The surface this binder covers is a short helix and several nearby loops, a patch with aromatic, aliphatic and positively charged side chains. It belongs to a DUF192 domain-containing protein from unclassified Candidatus Hadarchaeia, and the binder is a 63-residue miniprotein with three helices. Every structure here is a computer model, and every effect on binding is predicted from those models rather than measured.

Target sequence: MRLVNLTTGKLLASEVELADTFWRRFRGLMLRGKFQQGKALLFKFPKPGRRSVHMWFVRFSIDLVYLDSSFRVVELRAQLKPWRFYRPRATVSYLIELPAGTISRVRVEVGHEISLEGKR

Starting binder: NLEEALEEFLDEVEEENEDSGDPNDKDVEKFLEKLEKAAETEEEKKAAEMLSEMLIFNFEEYR

This is the structural model for those sequences.
Amino acid sequence: MRLVNLTTGKLLASEVELADTFWRRFRGLMLRGKFQQGKALLFKFPKPGRRSVHMWFVRFSIDLVYLDSSFRVVELRAQLKPWRFYRPRATVSYLIELPAGTISRVRVEVGHEISLEGKR
Amino acid sequence: NLEEALEEFLDEVEEENEDSGDPNDKDVEKFLEKLEKAAETEEEKKAAEMLSEMLIFNFEEYR
Repeated sequence: MRLVNLTTGKLLASEVELADTFWRRFRGLMLRGKFQQGKALLFKFPKPGRRSVHMWFVRFSIDLVYLDSSFRVVELRAQLKPWRFYRPRATVSYLIELPAGTISRVRVEVGHEISLEGKR
Repeated sequence: NLEEALEEFLDEVEEENEDSGDPNDKDVEKFLEKLEKAAETEEEKKAAEMLSEMLIFNFEEYR
């Protein structure tokens, strides 16, 4: 599976993991040793809501891309550091967690459309 | 140590609740017991408390 920005044609990630159960979402990236460029963790929430992110036990900085139910970018947070907390302003249905620097490198912007492509 | 206890808990609940929706009271009790027992430093105790609070109260829907 991969994540593509349909608006720009650029690739966000080539290796995508799904966090589609409560416990997968709760675990997130905690205790993970590495989170290399090209990887993504895609959160699918059971209903729309504001989705705060904590970085307890997360060993590296990440970028946040918040999506509405149509997979459109509605909010961004770059460079969220370990042991920090971020409370978004937007109501979302999905969240993409990416290695820090991905937003800047790929130039993700609010309003862009994202697509999840590939099997499963 | 605390990280090992957290990993064991997460592995256990994912096995028991492969397709689980919300956590149940037994999962919360198990989490509190494992992490409270394993937390030794003040920093570890603080981290365990924050995770417990997020799990128990769900103050903000978050991951």

Mutations are always in the binder. Each candidate is made from, and compared with, the current lead, which at first is the starting binder.

Q: What happens when Met54, in the third helix, changes to Leu?

A: Predicted binding is essentially unchanged. Both side chains rest against the target's His54, suggesting that one medium-sized hydrophobic residue serves about as well as the other. The starting binder remains the lead.

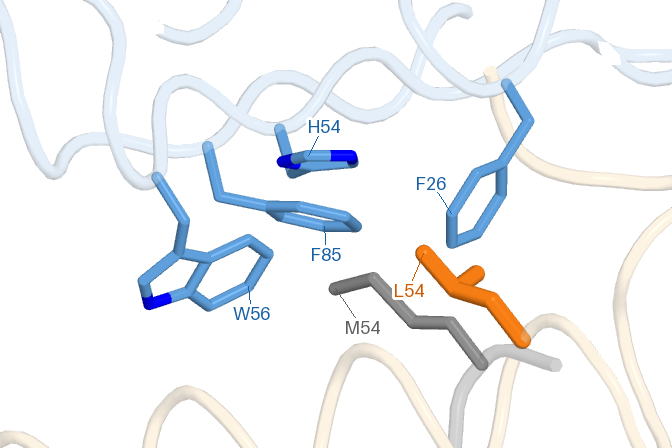
Met54 to Leu near the target's His54 and Trp56, with the old side chain gray, the new one orange and target residues blue. In every panel, a dashed line is a polar contact in that particular model; a bond that most other predictions lack is treated as absent in the text.

Q: What about Leu51 to Glu with Glu61 to Asp?

A: This candidate scores far below the lead and has no reliable modelled placement. Leu51 lies against the target's Phe26, Met30 and Phe57, where a charge would probably be costly to bury. Glu61 forms a salt bridge with the target's Arg51, which the shorter Asp might struggle to reach. Either mutation could be responsible.

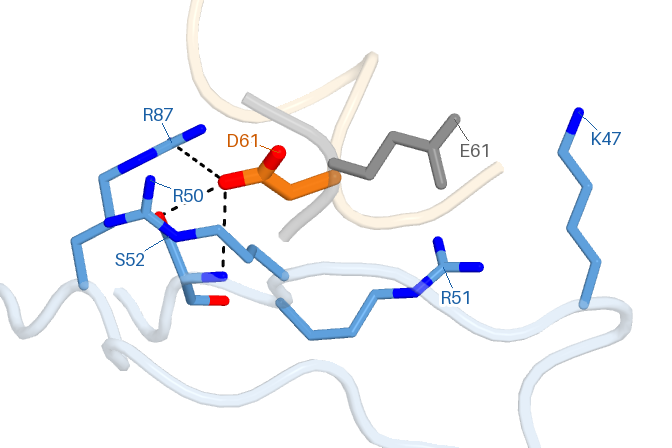
Glu61 to Asp, with the target's Arg51 and Ser52.

Q: How does Val13 to Met fare alongside Met54 to Ser?

A: Predicted binding is improved, and this becomes the current lead. Met13, in the first helix, keeps valine's contact with the target's Trp23. Ser54 stays against the target's His54 and adds a hydrogen bond to its Trp56, which also gains one from the binder's Met50 backbone. A small serine may let the helix settle closer, though the credit cannot be divided between the mutations.

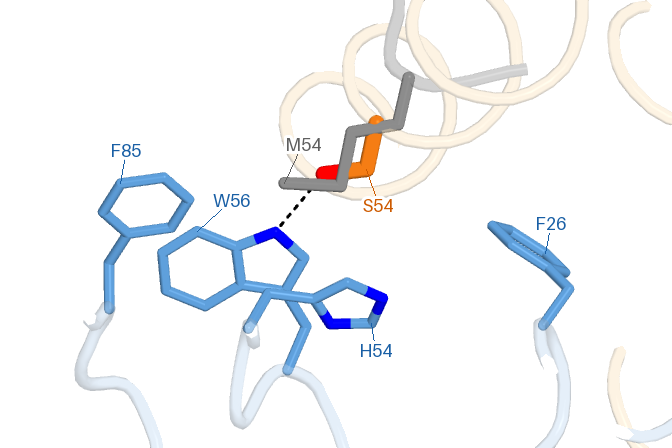
Met54 to Ser beside the target's His54 and Trp56.

Q: Suppose we change Glu3 to Thr and Met13 to Leu?

A: The pair is expected to hurt. Thr3 still touches the target's Leu31, but loses glutamate's contact with Phe57 and its salt bridge to Arg59. Leu13 meets the target's Trp23 as methionine does. The short, uncharged threonine is therefore the more visible suspect.

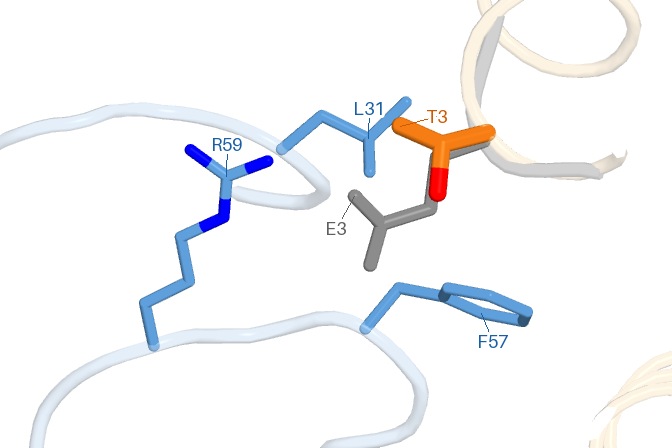
Glu3 to Thr, with the target's Leu31, Phe57 and Arg59.

Q: What follows from Glu7 to Asp plus Phe31 to Ser?

A: Predicted binding is sharply reduced, and the model finds no dependable arrangement. In the lead, Glu7 only grazes the target's Arg27 and Leu31, whereas Phe31, in the second helix, sits against the target's Trp23 and Phe26. Losing that ring seems the likelier cause, although both changes come together.

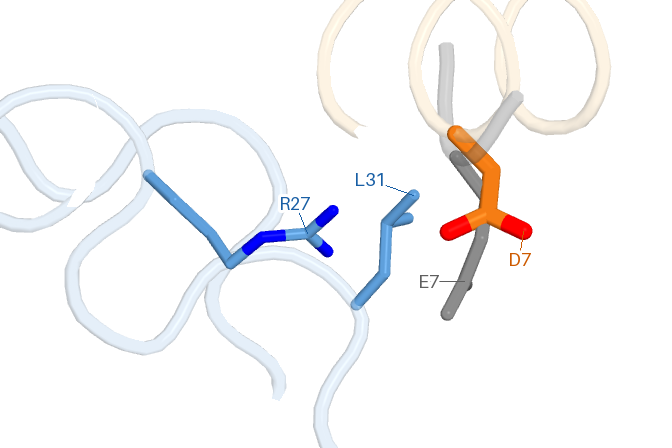
Glu7 to Asp near the target's Arg27 and Leu31.

Q: And Glu3 to Ile with Leu55 to Lys?

A: The combination is predicted to be very harmful, leaving the binder's position uncertain. Isoleucine cannot form Glu3's salt bridge to the target's Arg59. Lysine brings a charge to the third helix where Leu55 nestles among the target's Phe22, Trp23 and Phe26. Both are plausible liabilities.

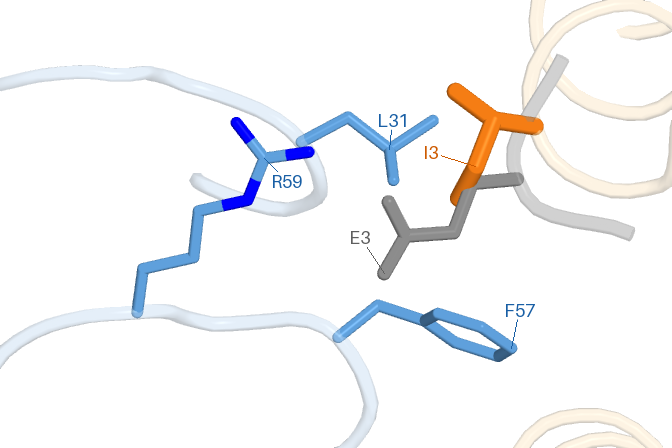
Glu3 to Ile beside the target's Leu31, Phe57 and Arg59.

Q: Where do Leu10 to Trp and Leu51 to Ile take us?

A: They score far below the current lead. Trp10 touches the target's Trp23 instead of Phe26, Ile51 loses the target's Met30, and the binder's Asp11 loses its salt bridge to the target's Arg27. Both replacements are hydrophobic, so shape probably matters: tryptophan is much bulkier, and isoleucine branches closer to the backbone.

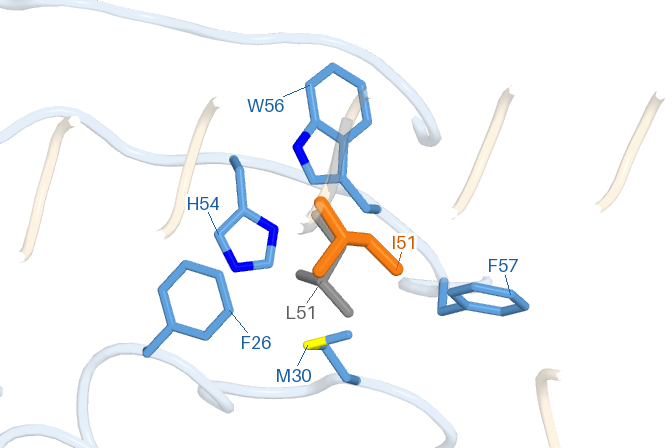
Leu51 to Ile among the target's Phe26, Met30, Trp56 and Phe57.

Q: What do Glu3 to Ala and Leu55 to Ile do?

A: Predicted binding falls steeply. Ala3 scarcely reaches the target's Leu31 and gives up Phe57 and Arg59. Ile55 keeps leucine's aromatic partners, but the binder's Phe31 loses the target's Trp23. The missing glutamate, altered packing around isoleucine, or both may be at work.

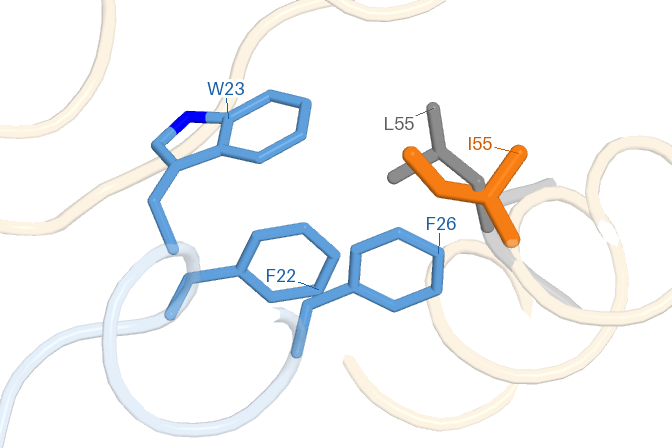
Leu55 to Ile against the target's Phe22, Trp23 and Phe26.

Q: How about Leu10 to Glu together with Ala47 to Lys?

A: These are expected to hurt badly. Glu10 gains a salt bridge to the target's Arg27, but Asp11 loses its own, and leucine's contacts with the target's Phe26 and Met30 disappear. Lys47, in the third helix, keeps alanine's neighbours, the target's Phe57 and Trp83. Placing charges beside such nonpolar surfaces may cost more than the new pairing returns.

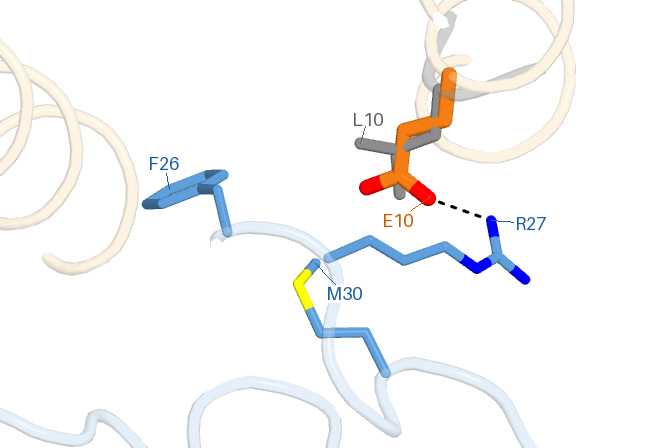
Leu10 to Glu, with the target's Phe26, Arg27 and Met30.

Q: What does Phe31 to Arg do by itself?

A: It greatly reduces predicted binding. Phenylalanine lies against the target's Trp23 and Phe26, while arginine finds no lasting partner there. The hydrogen bonds from Met50 and Ser54 to the target's Trp56 vanish too, suggesting that the ring helps seat the wider interface.

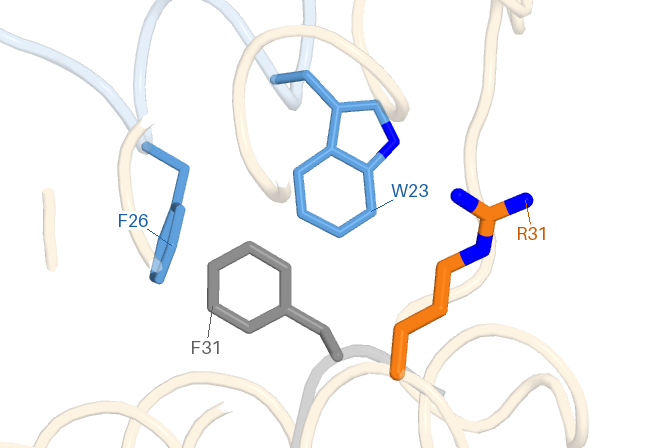
Phe31 to Arg near the target's Trp23 and Phe26.

Q: What about Leu2 to Asn, at the start of the first helix?

A: The candidate scores far below the lead. Leu2 leans on the target's Phe57, but polar asparagine makes no persistent contact. The binder shifts, and its Glu14 and Asn17 come away from the target's Trp23. This leucine appears to pin the end of the helix in place.

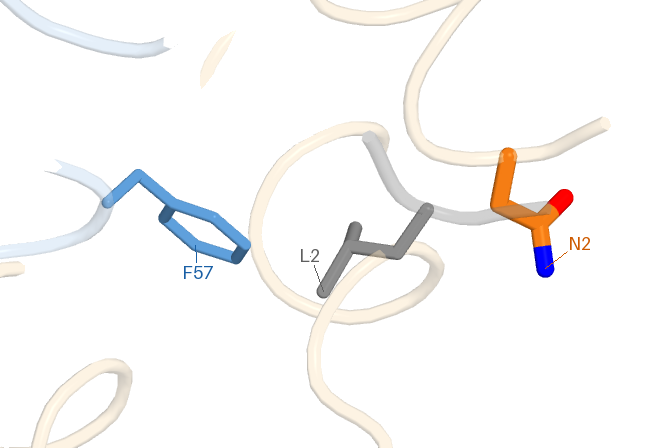
Leu2 to Asn beside the target's Phe57.

Q: At the chain's other end, what comes of Arg63 to Gln?

A: It is predicted to be harmless but no help, so the lead stands. Although Arg63 touches the target in the starting model, it has no stable contact in the current lead, and neither does glutamine. There is apparently little to lose.

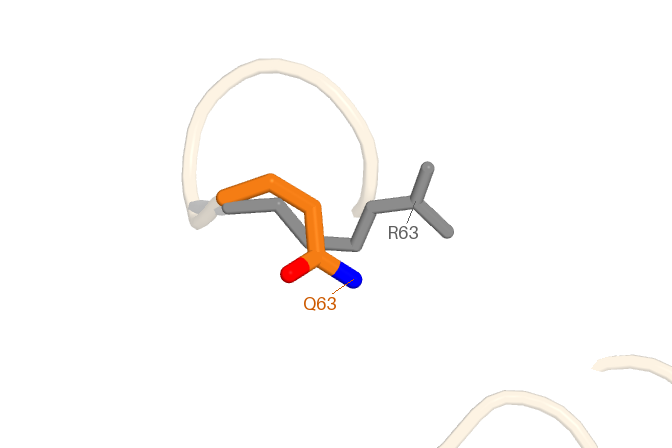
Arg63 to Gln, with no target residue close enough to be drawn.

Q: What if we change Pro23 to Ala and Phe59 to Tyr?

A: The pair is predicted to be helpful and gives us a new lead. Ala23, in the loop after the first helix, keeps proline's contacts with the target's Phe22 and Trp23, and Tyr59, in the third helix, stays on Phe22. The binder's Val28 now reaches the target's Trp23, perhaps because the loop relaxes, but these similar contacts leave the gain largely unexplained.

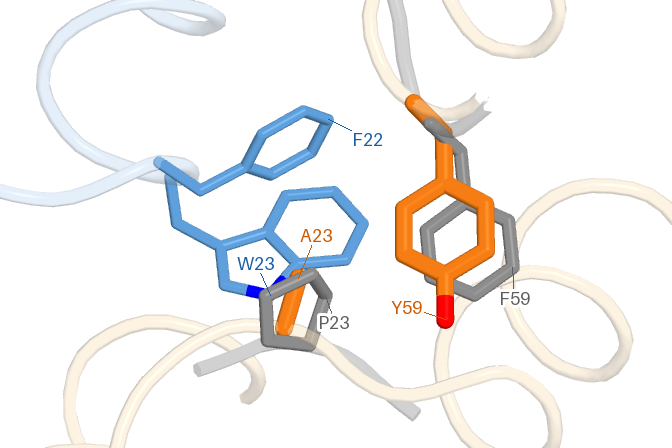
Pro23 to Ala and Phe59 to Tyr, with the target's Phe22 and Trp23.

Q: How do Leu51 to Phe and Ser54 to Asn fare?

A: Predicted binding is greatly reduced. Phe51 gains the target's His54 but loses its Phe57. Asn54 only brushes the target and lacks serine's hydrogen bond to Trp56. Enlarging side chains on neighbouring helical turns may spoil the fit, though size alone is an incomplete explanation, since the starting binder accommodates Met54.

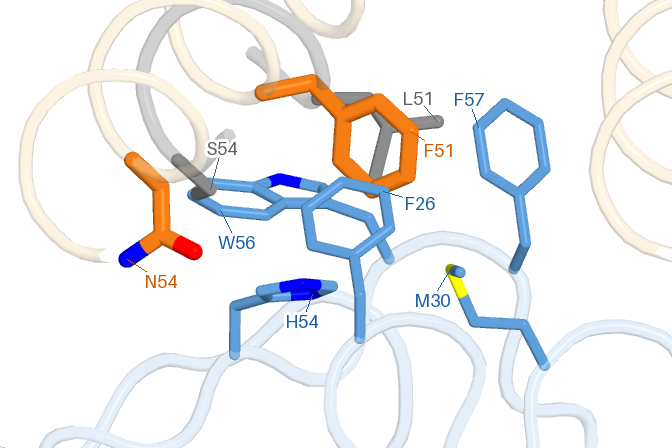
Leu51 to Phe and Ser54 to Asn, with the target's Phe26, His54, Trp56 and Phe57.

Q: And Ala23 to Val with Phe31 to Ile?

A: Together they are expected to hurt severely. Val23 retains the target's Phe22 and Trp23, whereas Ile31 hardly meets Trp23 and loses Phe26. Given the arginine result, the missing ring is the stronger suspect, and hydrophobicity alone may not suffice at position 31.

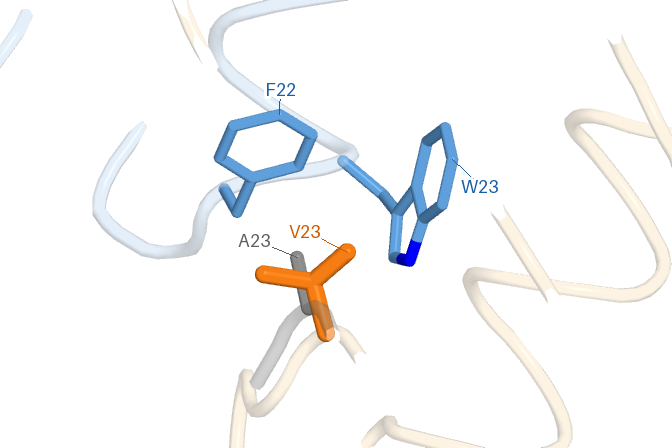
Ala23 to Val beside the target's Phe22 and Trp23.

Q: What happens with Ala47 to Val and Tyr59 to Asn?

A: This candidate scores far below the current lead. Val47 still touches the target's Phe57 and Trp83, and Asn59 still touches its Phe22, so the contacts do not explain the drop. Valine may crowd the site or strain the helix, and asparagine offers less nonpolar surface than tyrosine.

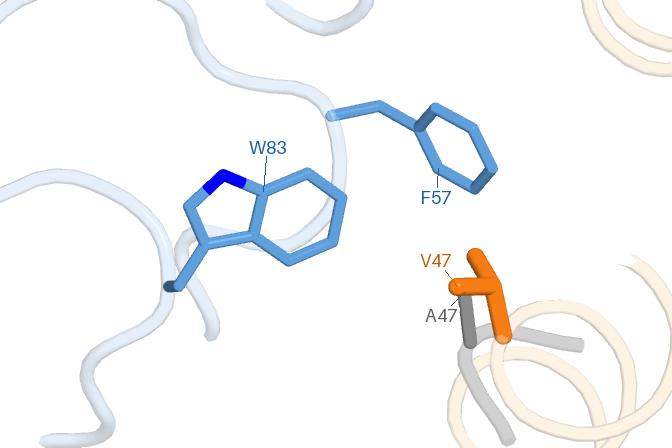
Ala47 to Val near the target's Phe57 and Trp83.

Q: What does Asn58 to Gln do in the third helix?

A: It improves predicted binding and is carried forward. Asparagine rests on the target's Phe22, while glutamine hydrogen-bonds to the backbone and side chain of the target's Ser52. The extra methylene probably brings the amide within reach. The binder's Phe57 also gains contact with the target's Ser52 and Phe85.

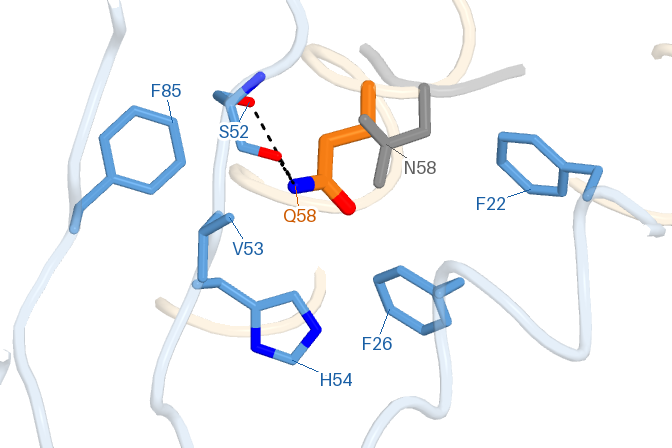
Asn58 to Gln, with the target's Phe22, Ser52 and Phe85.

Q: What is the effect of Leu55 to Ala?

A: Predicted binding is reduced. Alanine keeps the target's Phe26 but no longer reaches Phe22 or Trp23, and the binder's Leu10 loses the target's Phe26 and Met30. A methyl group seems too small to fill the space among these rings.

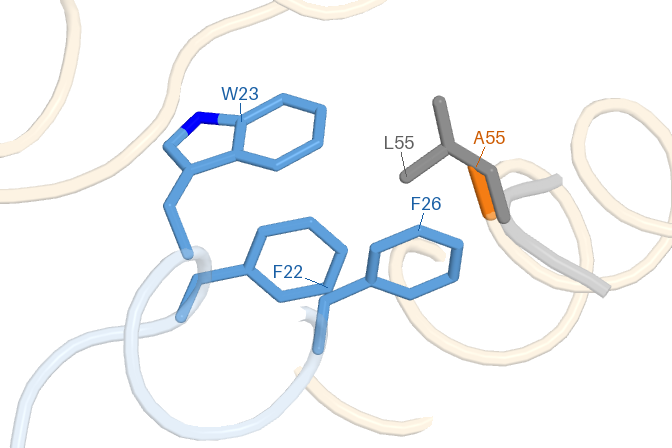
Leu55 to Ala among the target's Phe22, Trp23 and Phe26.

The best design thus combines Val13 to Met, Pro23 to Ala, Met54 to Ser, Asn58 to Gln and Phe59 to Tyr. It scores far above the starting binder, with a confidently modelled interface.

Final binder: NLEEALEEFLDEMEEENEDSGDANDKDVEKFLEKLEKAAETEEEKKAAEMLSESLIFQYEEYR

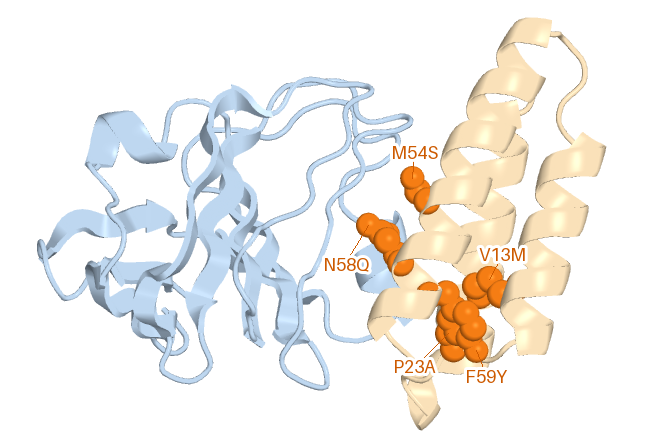
The final complex, with the target pale blue, the binder pale orange and side chains that differ from the start as orange spheres.

The predictions favor a well-fitted hydrophobic face over the target's Phe22, Trp23, Phe26, Met30 and Phe57. Single mutations support Leu2, Phe31 and Leu55 as anchors. Paired mutations suggest, less directly, keeping leucines at binder positions 10 and 51 and a small alanine at 47. The best design also covers the target's Trp23 with Met13 and Ala23, and its Phe22 with Tyr59.

Around that face, the models favor polar groups of the right reach: Gln58 for the target's Ser52 and, on paired evidence, Ser54 for its Trp56 and Glu3 for its Arg59. The binder's Glu7, Asp11 and Glu14 complement the target's Arg27, while binder position 63 appears tolerant. The changes to avoid are putting charged or polar residues in the hydrophobic face, shrinking its anchors, and assuming that any hydrophobic shape will fit.